Client: The target is transketolase from Cyanophyceae: MSFLTTFKTSSIILLSTFLAAPVIAHNVEISNDVAATFHITPNHNPQAGKSTQAWFALTRRGGASIPLSECNCALKVYAVPRSQTAQPVLNPPLKAINVEKYREIPGADIVFPQPGAYELEITGTAKDNSSFSPFKLTYSVNVGR

The starting minibinder is: DDYYKDEVQAYIILFFEVPPSRKEIKNMYKRLKELEKEIPEEDEEARKLAKKLLKKIEEALSQ

The predicted pose of the binder on its target:
Amino acid sequence: MSFLTTFKTSSIILLSTFLAAPVIAHNVEISNDVAATFHITPNHNPQAGKSTQAWFALTRRGGASIPLSECNCALKVYAVPRSQTAQPVLNPPLKAINVEKYREIPGADIVFPQPGAYELEITGTAKDNSSFSPFKLTYSVNVGR
Amino acid sequence: DDYYKDEVQAYIILFFEVPPSRKEIKNMYKRLKELEKEIPEEDEEARKLAKKLLKKIEEALSQ
């Protein structure tokens, strides 16, 4: 009688001295192999009815920046609470901008129609179909009066 | 709002959560060395994290 032993890879919880990575920037999220830094003016406290600039610095595995020209990127804005079938309240066009030391990154001018909570959803695919994986990231924004 | 903090955070996340190839590790090393020059002397937390990540990258390169 033969036993076929299936070795299941058990994640051994490493009780290691490996520190939980400290967070020095809370506006950086990862989707697949793309990390995205999000900023919105002013100081993440935009006002309804006023023109606001949002931008996303995209960094792929290996540390290279992804400029807008290499991305099929789209930005959608949803009011919160958001149902599974909700439609975006805004679809701001993305444009390439230079800000801080970032060059040619996705940016958008947004006018939020009312105060409230919103989710900004950026999606993207590589124009060359290979340099990075498709990504989808959401960021919460509270819009004041 | 500090470019260097955002980039250090992005590198930490990418290095540990998305296993890089050896070529990608070499590229991250070069880019992180340049980024380290951007970190103000007075920001000890960011400098410490960048140096710690550099050591991990150097260990990965030495394998």

Consultant: All structures and binding effects here are computed predictions, not measurements.

Client: The first design is I13L/V18A. Binder I13, in helix 1, packs against target V28 and I30, and loop residue V18 against target D33 and R61.

Consultant: Predicted affinity rises, making this the template. L13 adds target E29, while A18 keeps only D33. Leucine may fit that largely hydrophobic strand better, though either mutation could be responsible.

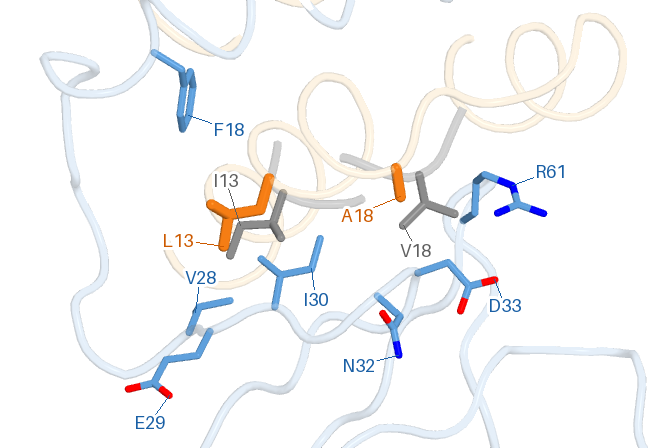
I13L/V18A near target V28, E29, I30 and D33, with old side chains gray, new ones orange and target residues blue. Throughout, dashed lines are the polar contacts of just the one model drawn; the text goes by what most predictions agree on, which may be fewer bonds.

Client: What about E38M/Q63V? E38, in helix 2, forms a salt bridge with target K101; terminal Q63 has no steady partner.

Consultant: Predicted affinity falls sharply. The binder shifts, and neither new residue holds the target. Uncharged methionine cannot replace the bridge, a likely cost.

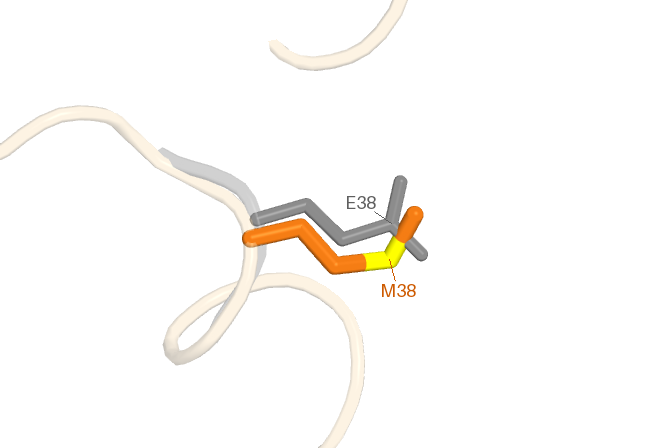
Close-up of E38M.

Client: And D6E/Q9E, in helix 1? D6 hydrogen-bonds to target N27 and H39, and Q9 to the backbone of target I24 and A25.

Consultant: It badly underperforms in silico, docking differently. E6 loses contact, and E9 rests on target H26 and V28. Glutamate may be too long at 6, and it lacks glutamine's hydrogen-bond donor at 9.

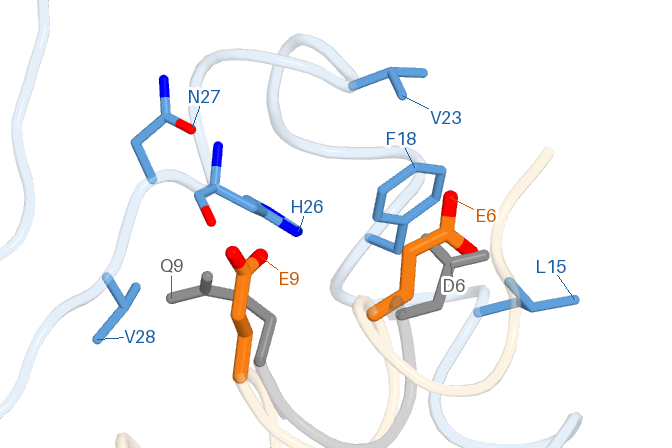
D6E/Q9E with target V23, H26, N27 and V28.

Client: E7K/R31E? E7 hydrogen-bonds to target Y102, and R31, in helix 2, lies against target G63 and A64.

Consultant: Predicted affinity drops steeply. The pose changes, and both positions lose their partners. K7 might be repelled by target K101, but the two charge reversals cannot be separated.

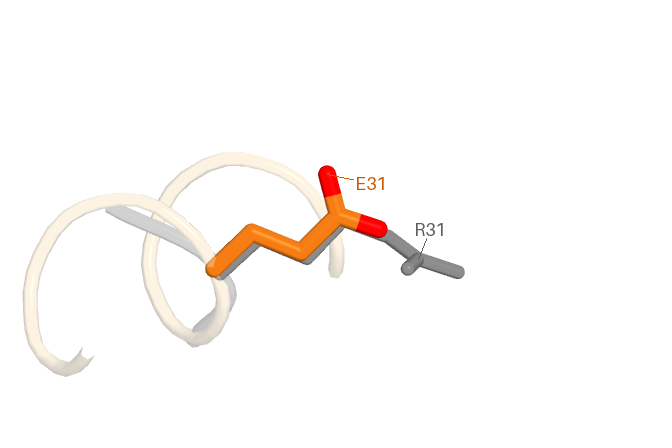
Close-up of R31E.

Client: L14V/P20E? Binder L14 nestles among target I30, D33, V34, A35, T59 and R60; loop residue P20 touches target R61.

Consultant: This falls far below the template in silico, with no reliable placement. Valine may underfill the pocket, or losing proline may loosen the loop.

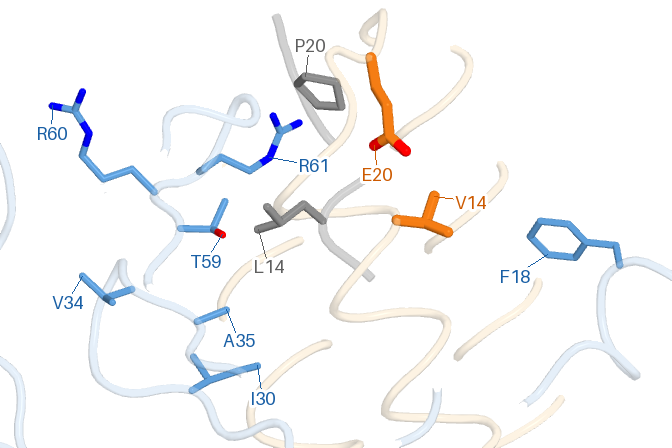
L14V/P20E with target I30, A35, T59 and R61.

Client: K5W/Y11T, in helix 1? K5 grazes target I24 and A25, and Y11 leans on target G63.

Consultant: Predicted affinity is much lower. W5 reaches target V23, but T11 loses contact, and the shifted binder gives up Q9's bond to target I24. Threonine is probably too short to replace the ring.

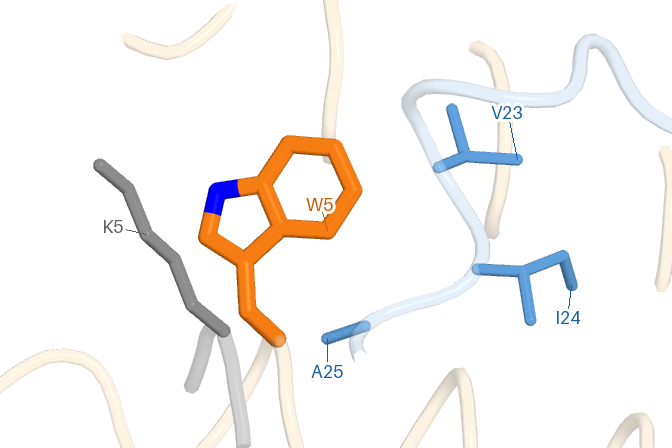
K5W beside target V23, I24 and A25.

Client: L13I/A18P? L13 covers target V28, E29 and I30, and A18 touches target D33.

Consultant: It underperforms heavily in silico, and its docking is uncertain. The starting design accommodates isoleucine at 13, so I suspect proline, which constrains the backbone just after helix 1.

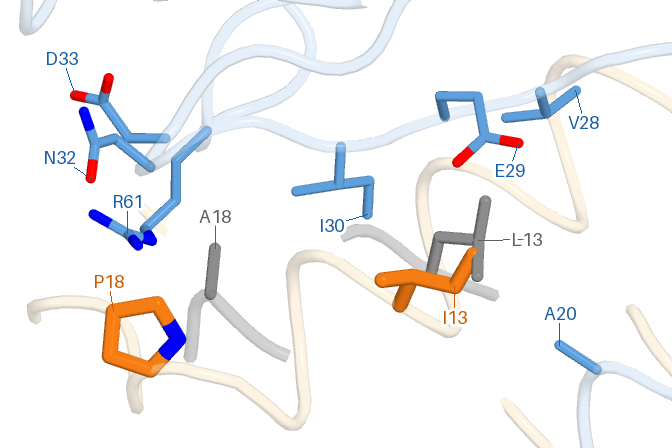
L13I/A18P with target V28, I30 and D33.

Client: D6E/P19G? Besides its hydrogen bonds, D6 packs against target V28 and T37; binder P19 brushes target R61.

Consultant: Predicted affinity falls a long way. The binder sits differently, with neither position engaged. This again suggests glutamate fits poorly at 6, though glycine could also slacken the loop.

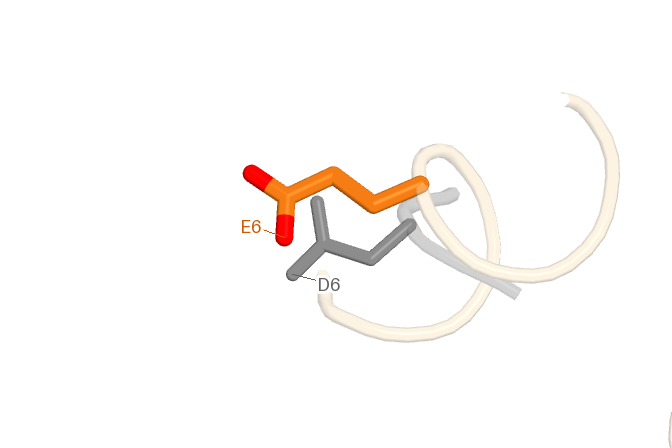
Close-up of D6E.

Client: L13Y/R31Y/E38A? These positions meet target V28 to I30, G63 and A64, and K101, respectively.

Consultant: The design is far weaker in silico, with no trustworthy pose. Tyrosine may crowd the strand and alanine cannot form a salt bridge, but no single cause stands out.

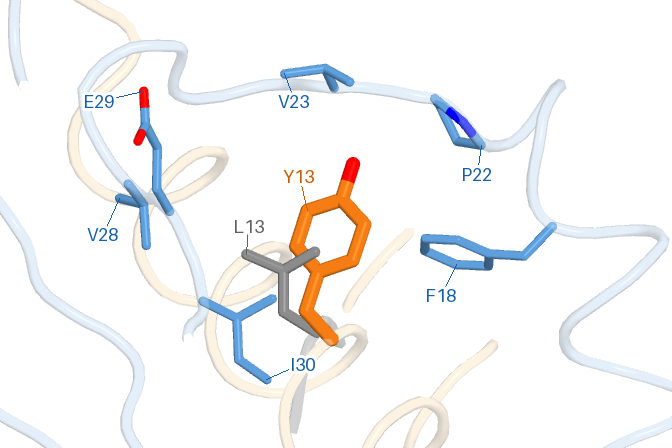
L13Y with target V28, E29 and I30.

Client: D6M/L14E/E38Q? D6 bonds to target N27 and H39, binder L14 fills the pocket by target I30 and A35, and E38 pairs with target K101.

Consultant: Predicted affinity plunges. All three lose contact in a different pose. Burying a charge at 14 is probably costly, as is removing both acidic anchors.

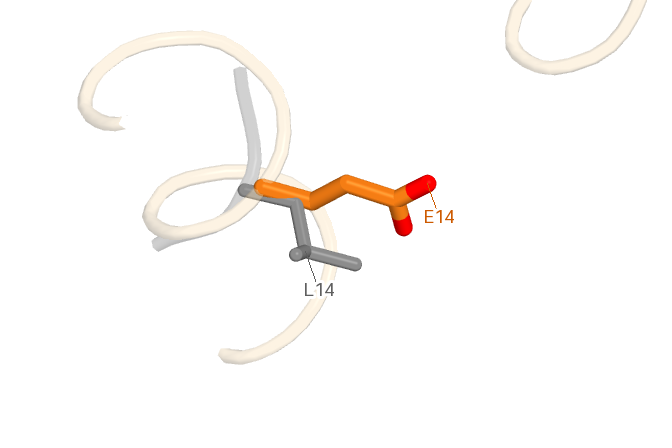
Close-up of L14E.

Client: Q9E/S21T? Q9 bonds to the backbone of target I24 and A25; loop residue S21 has no lasting contact.

Consultant: It underperforms by a wide margin in silico. The binder reorients, with E9 bonding to target N27's backbone and T21 still free. Both Q9E designs suffer, suggesting that the amide matters.

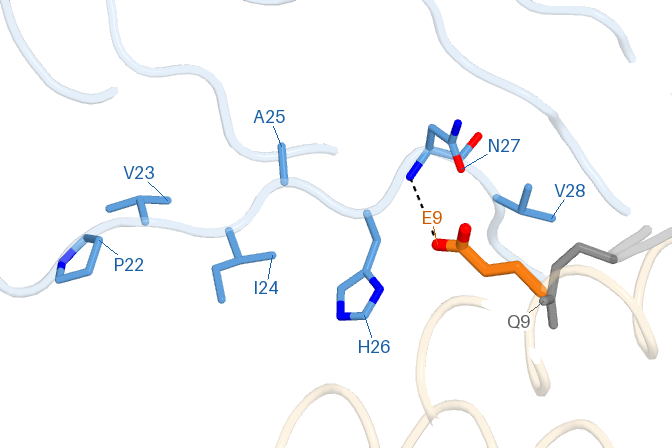
Q9E with target I24, A25, N27 and V28.

Client: Y3I/E17F/K56Q? In helix 1, Y3 rests on target K101 and Y102, and E17 on target I30. K56, in helix 3, has no steady partner.

Consultant: This outperforms the template in silico and replaces it. I3 meets target E100 and Y102, F17 stays on I30, and Q56 grazes target F18. Binder E7 gains a salt bridge to target K101, although binder L14 loses some packing. Phenylalanine plausibly suits a greasy neighbor better than glutamate does, but the credit may be shared.

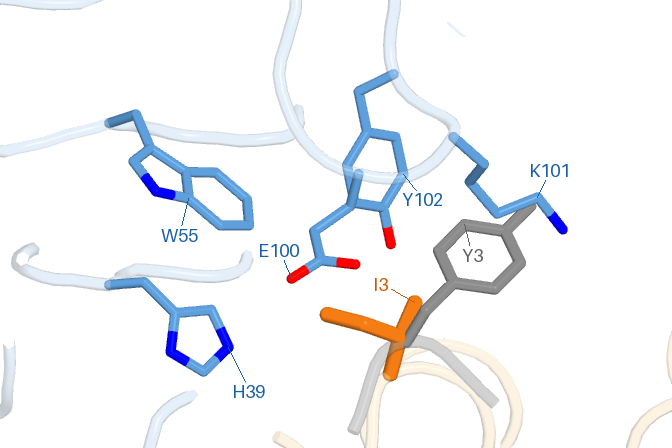
Y3I with target E100, K101 and Y102.

Client: D6L/Q63V? D6 still bonds to target N27 and H39, and Q63 remains free.

Consultant: Predicted affinity falls. L6 keeps the packing on target V28 and T37 but cannot make the hydrogen bonds, and the binder shifts, breaking E7's bond to target Y102. Packing alone seems insufficient here.

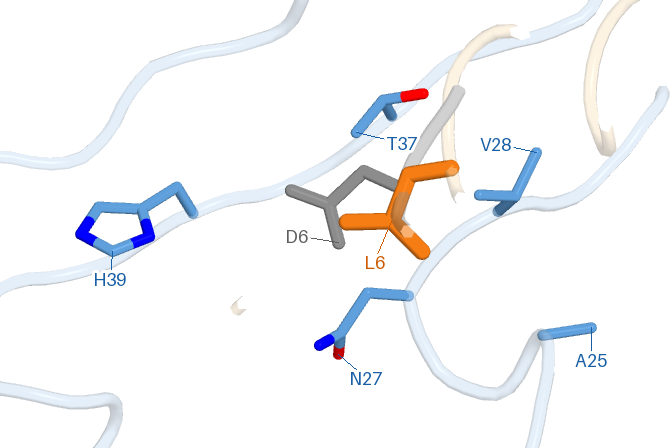
D6L with target N27, V28, T37 and H39.

Client: L49T/Q56V, in helix 3? L49 packs against target P22 and I24, and Q56 skims target F18.

Consultant: It underperforms in silico. V56 packs against target L14 and F18, but T49 only brushes its neighbors, and the binder's loop loses backbone bonds to target R61. Smaller, more polar threonine probably covers this hydrophobic patch poorly.

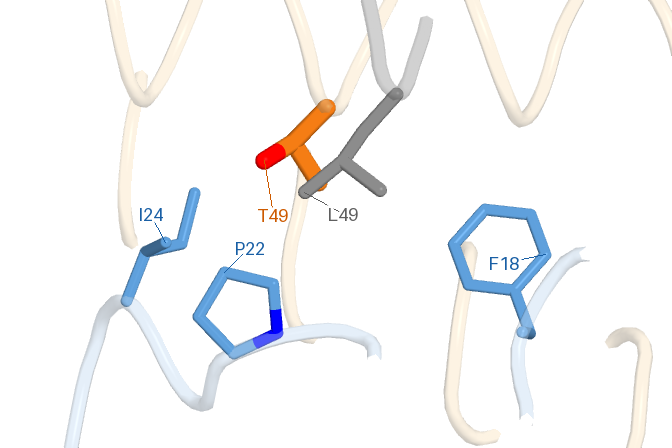
L49T with target F18, P22 and I24.

Client: P19R/N27L? Binder P19 bonds through its backbone to target R61, and binder N27, in helix 2, grazes target G62.

Consultant: Predicted affinity rises, so this becomes the template. Both new residues touch those partners only lightly. Y11 gains a bond to target G63's backbone and binder L14 regains target D33 and V34, while other contacts lapse. The contacts offer no clear explanation.

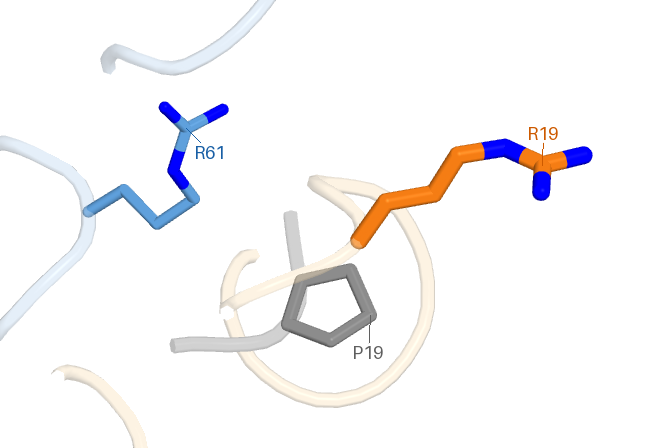
P19R beside target R61.

Client: E24N/Q56V? E24, in helix 2, forms a salt bridge with target R61; Q56 now packs against target F18.

Consultant: Predicted affinity falls steeply, and no dependable pose emerges. The earlier Q56V design still docks, so losing the bridge is the likelier cause.

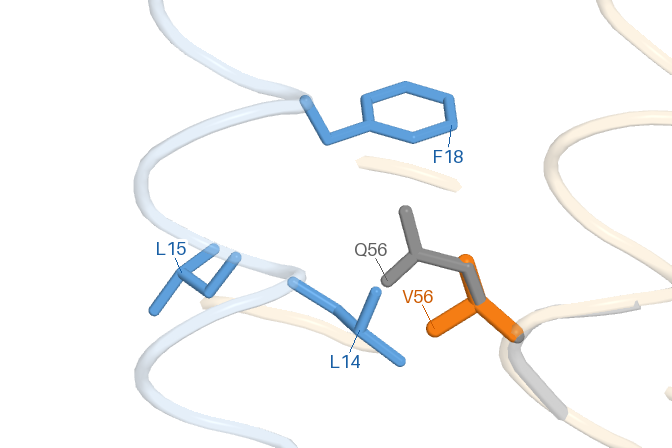
Q56V with target L14, L15 and F18.

Client: D1G/Q56L? D1 hydrogen-bonds to target H39 and touches H44, while Q56 sits on target F18.

Consultant: It trails the template badly in silico, without a convincing pose. Glycine removes a polar side chain that may anchor the N-terminus, though leucine could contribute too.

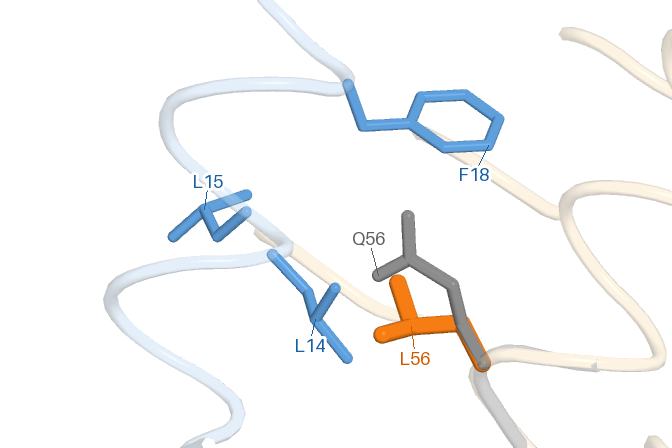
Q56L with target L14, L15 and F18.

Client: Y11F/L35F/E38N? Y11 bonds to target G63's backbone. In helix 2, L35 grazes target K101 and E38 forms a salt bridge with it.

Consultant: Predicted affinity is far lower. The binder docks elsewhere, with all three positions disengaged. Losing tyrosine's hydroxyl and glutamate's charge could both matter.

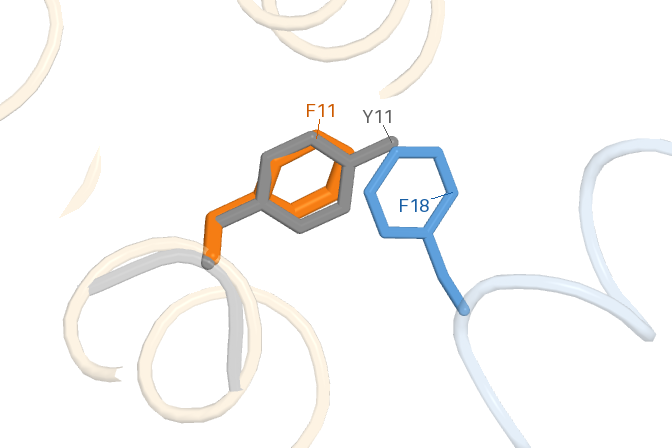
Y11F with target F18.

Client: Which design is best overall?

Consultant: The one carrying Y3I/I13L/E17F/V18A/P19R/N27L/K56Q. Its predicted affinity is far above the starting design's, and its modelled interface is confident: DDIYKDEVQAYILLFFFARPSRKEIKLMYKRLKELEKEIPEEDEEARKLAKKLLKQIEEALSQ

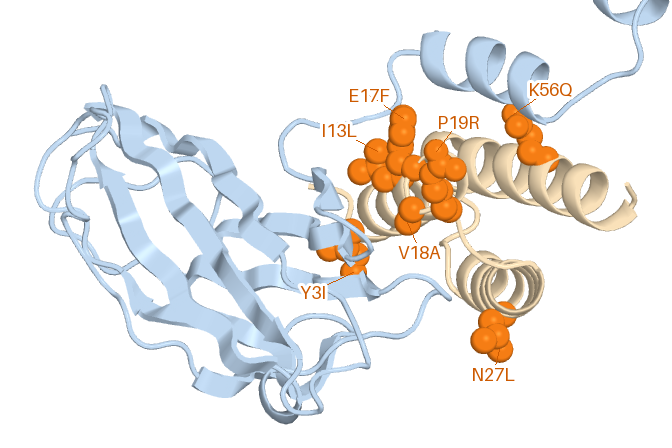
The final complex, target pale blue and binder pale orange, with mutated side chains as orange spheres.

Client: What does this target want from a binder?

Consultant: The predictions favor a hydrophobic center on helix 1: L13 along target V28 to I30, and L14 in the pocket by target A35 and T59. Binder F16, F17 and L49 cover the target's helix around L15, F18 and L19.

Around that, they favor specific polar partners: D1 and D6 for target H39, Q9's amide and Y11's hydroxyl for the target backbone, E7 and E38 for target K101, E24 for target R61, and R31 along target G62 to A64.

They disfavor lengthening or neutralizing D6, placing acid at 9 or 14, shrinking binder L14 or L49, putting proline at 18, and removing the salt bridges. Since the mutations come in groups, each single-position preference remains an inference.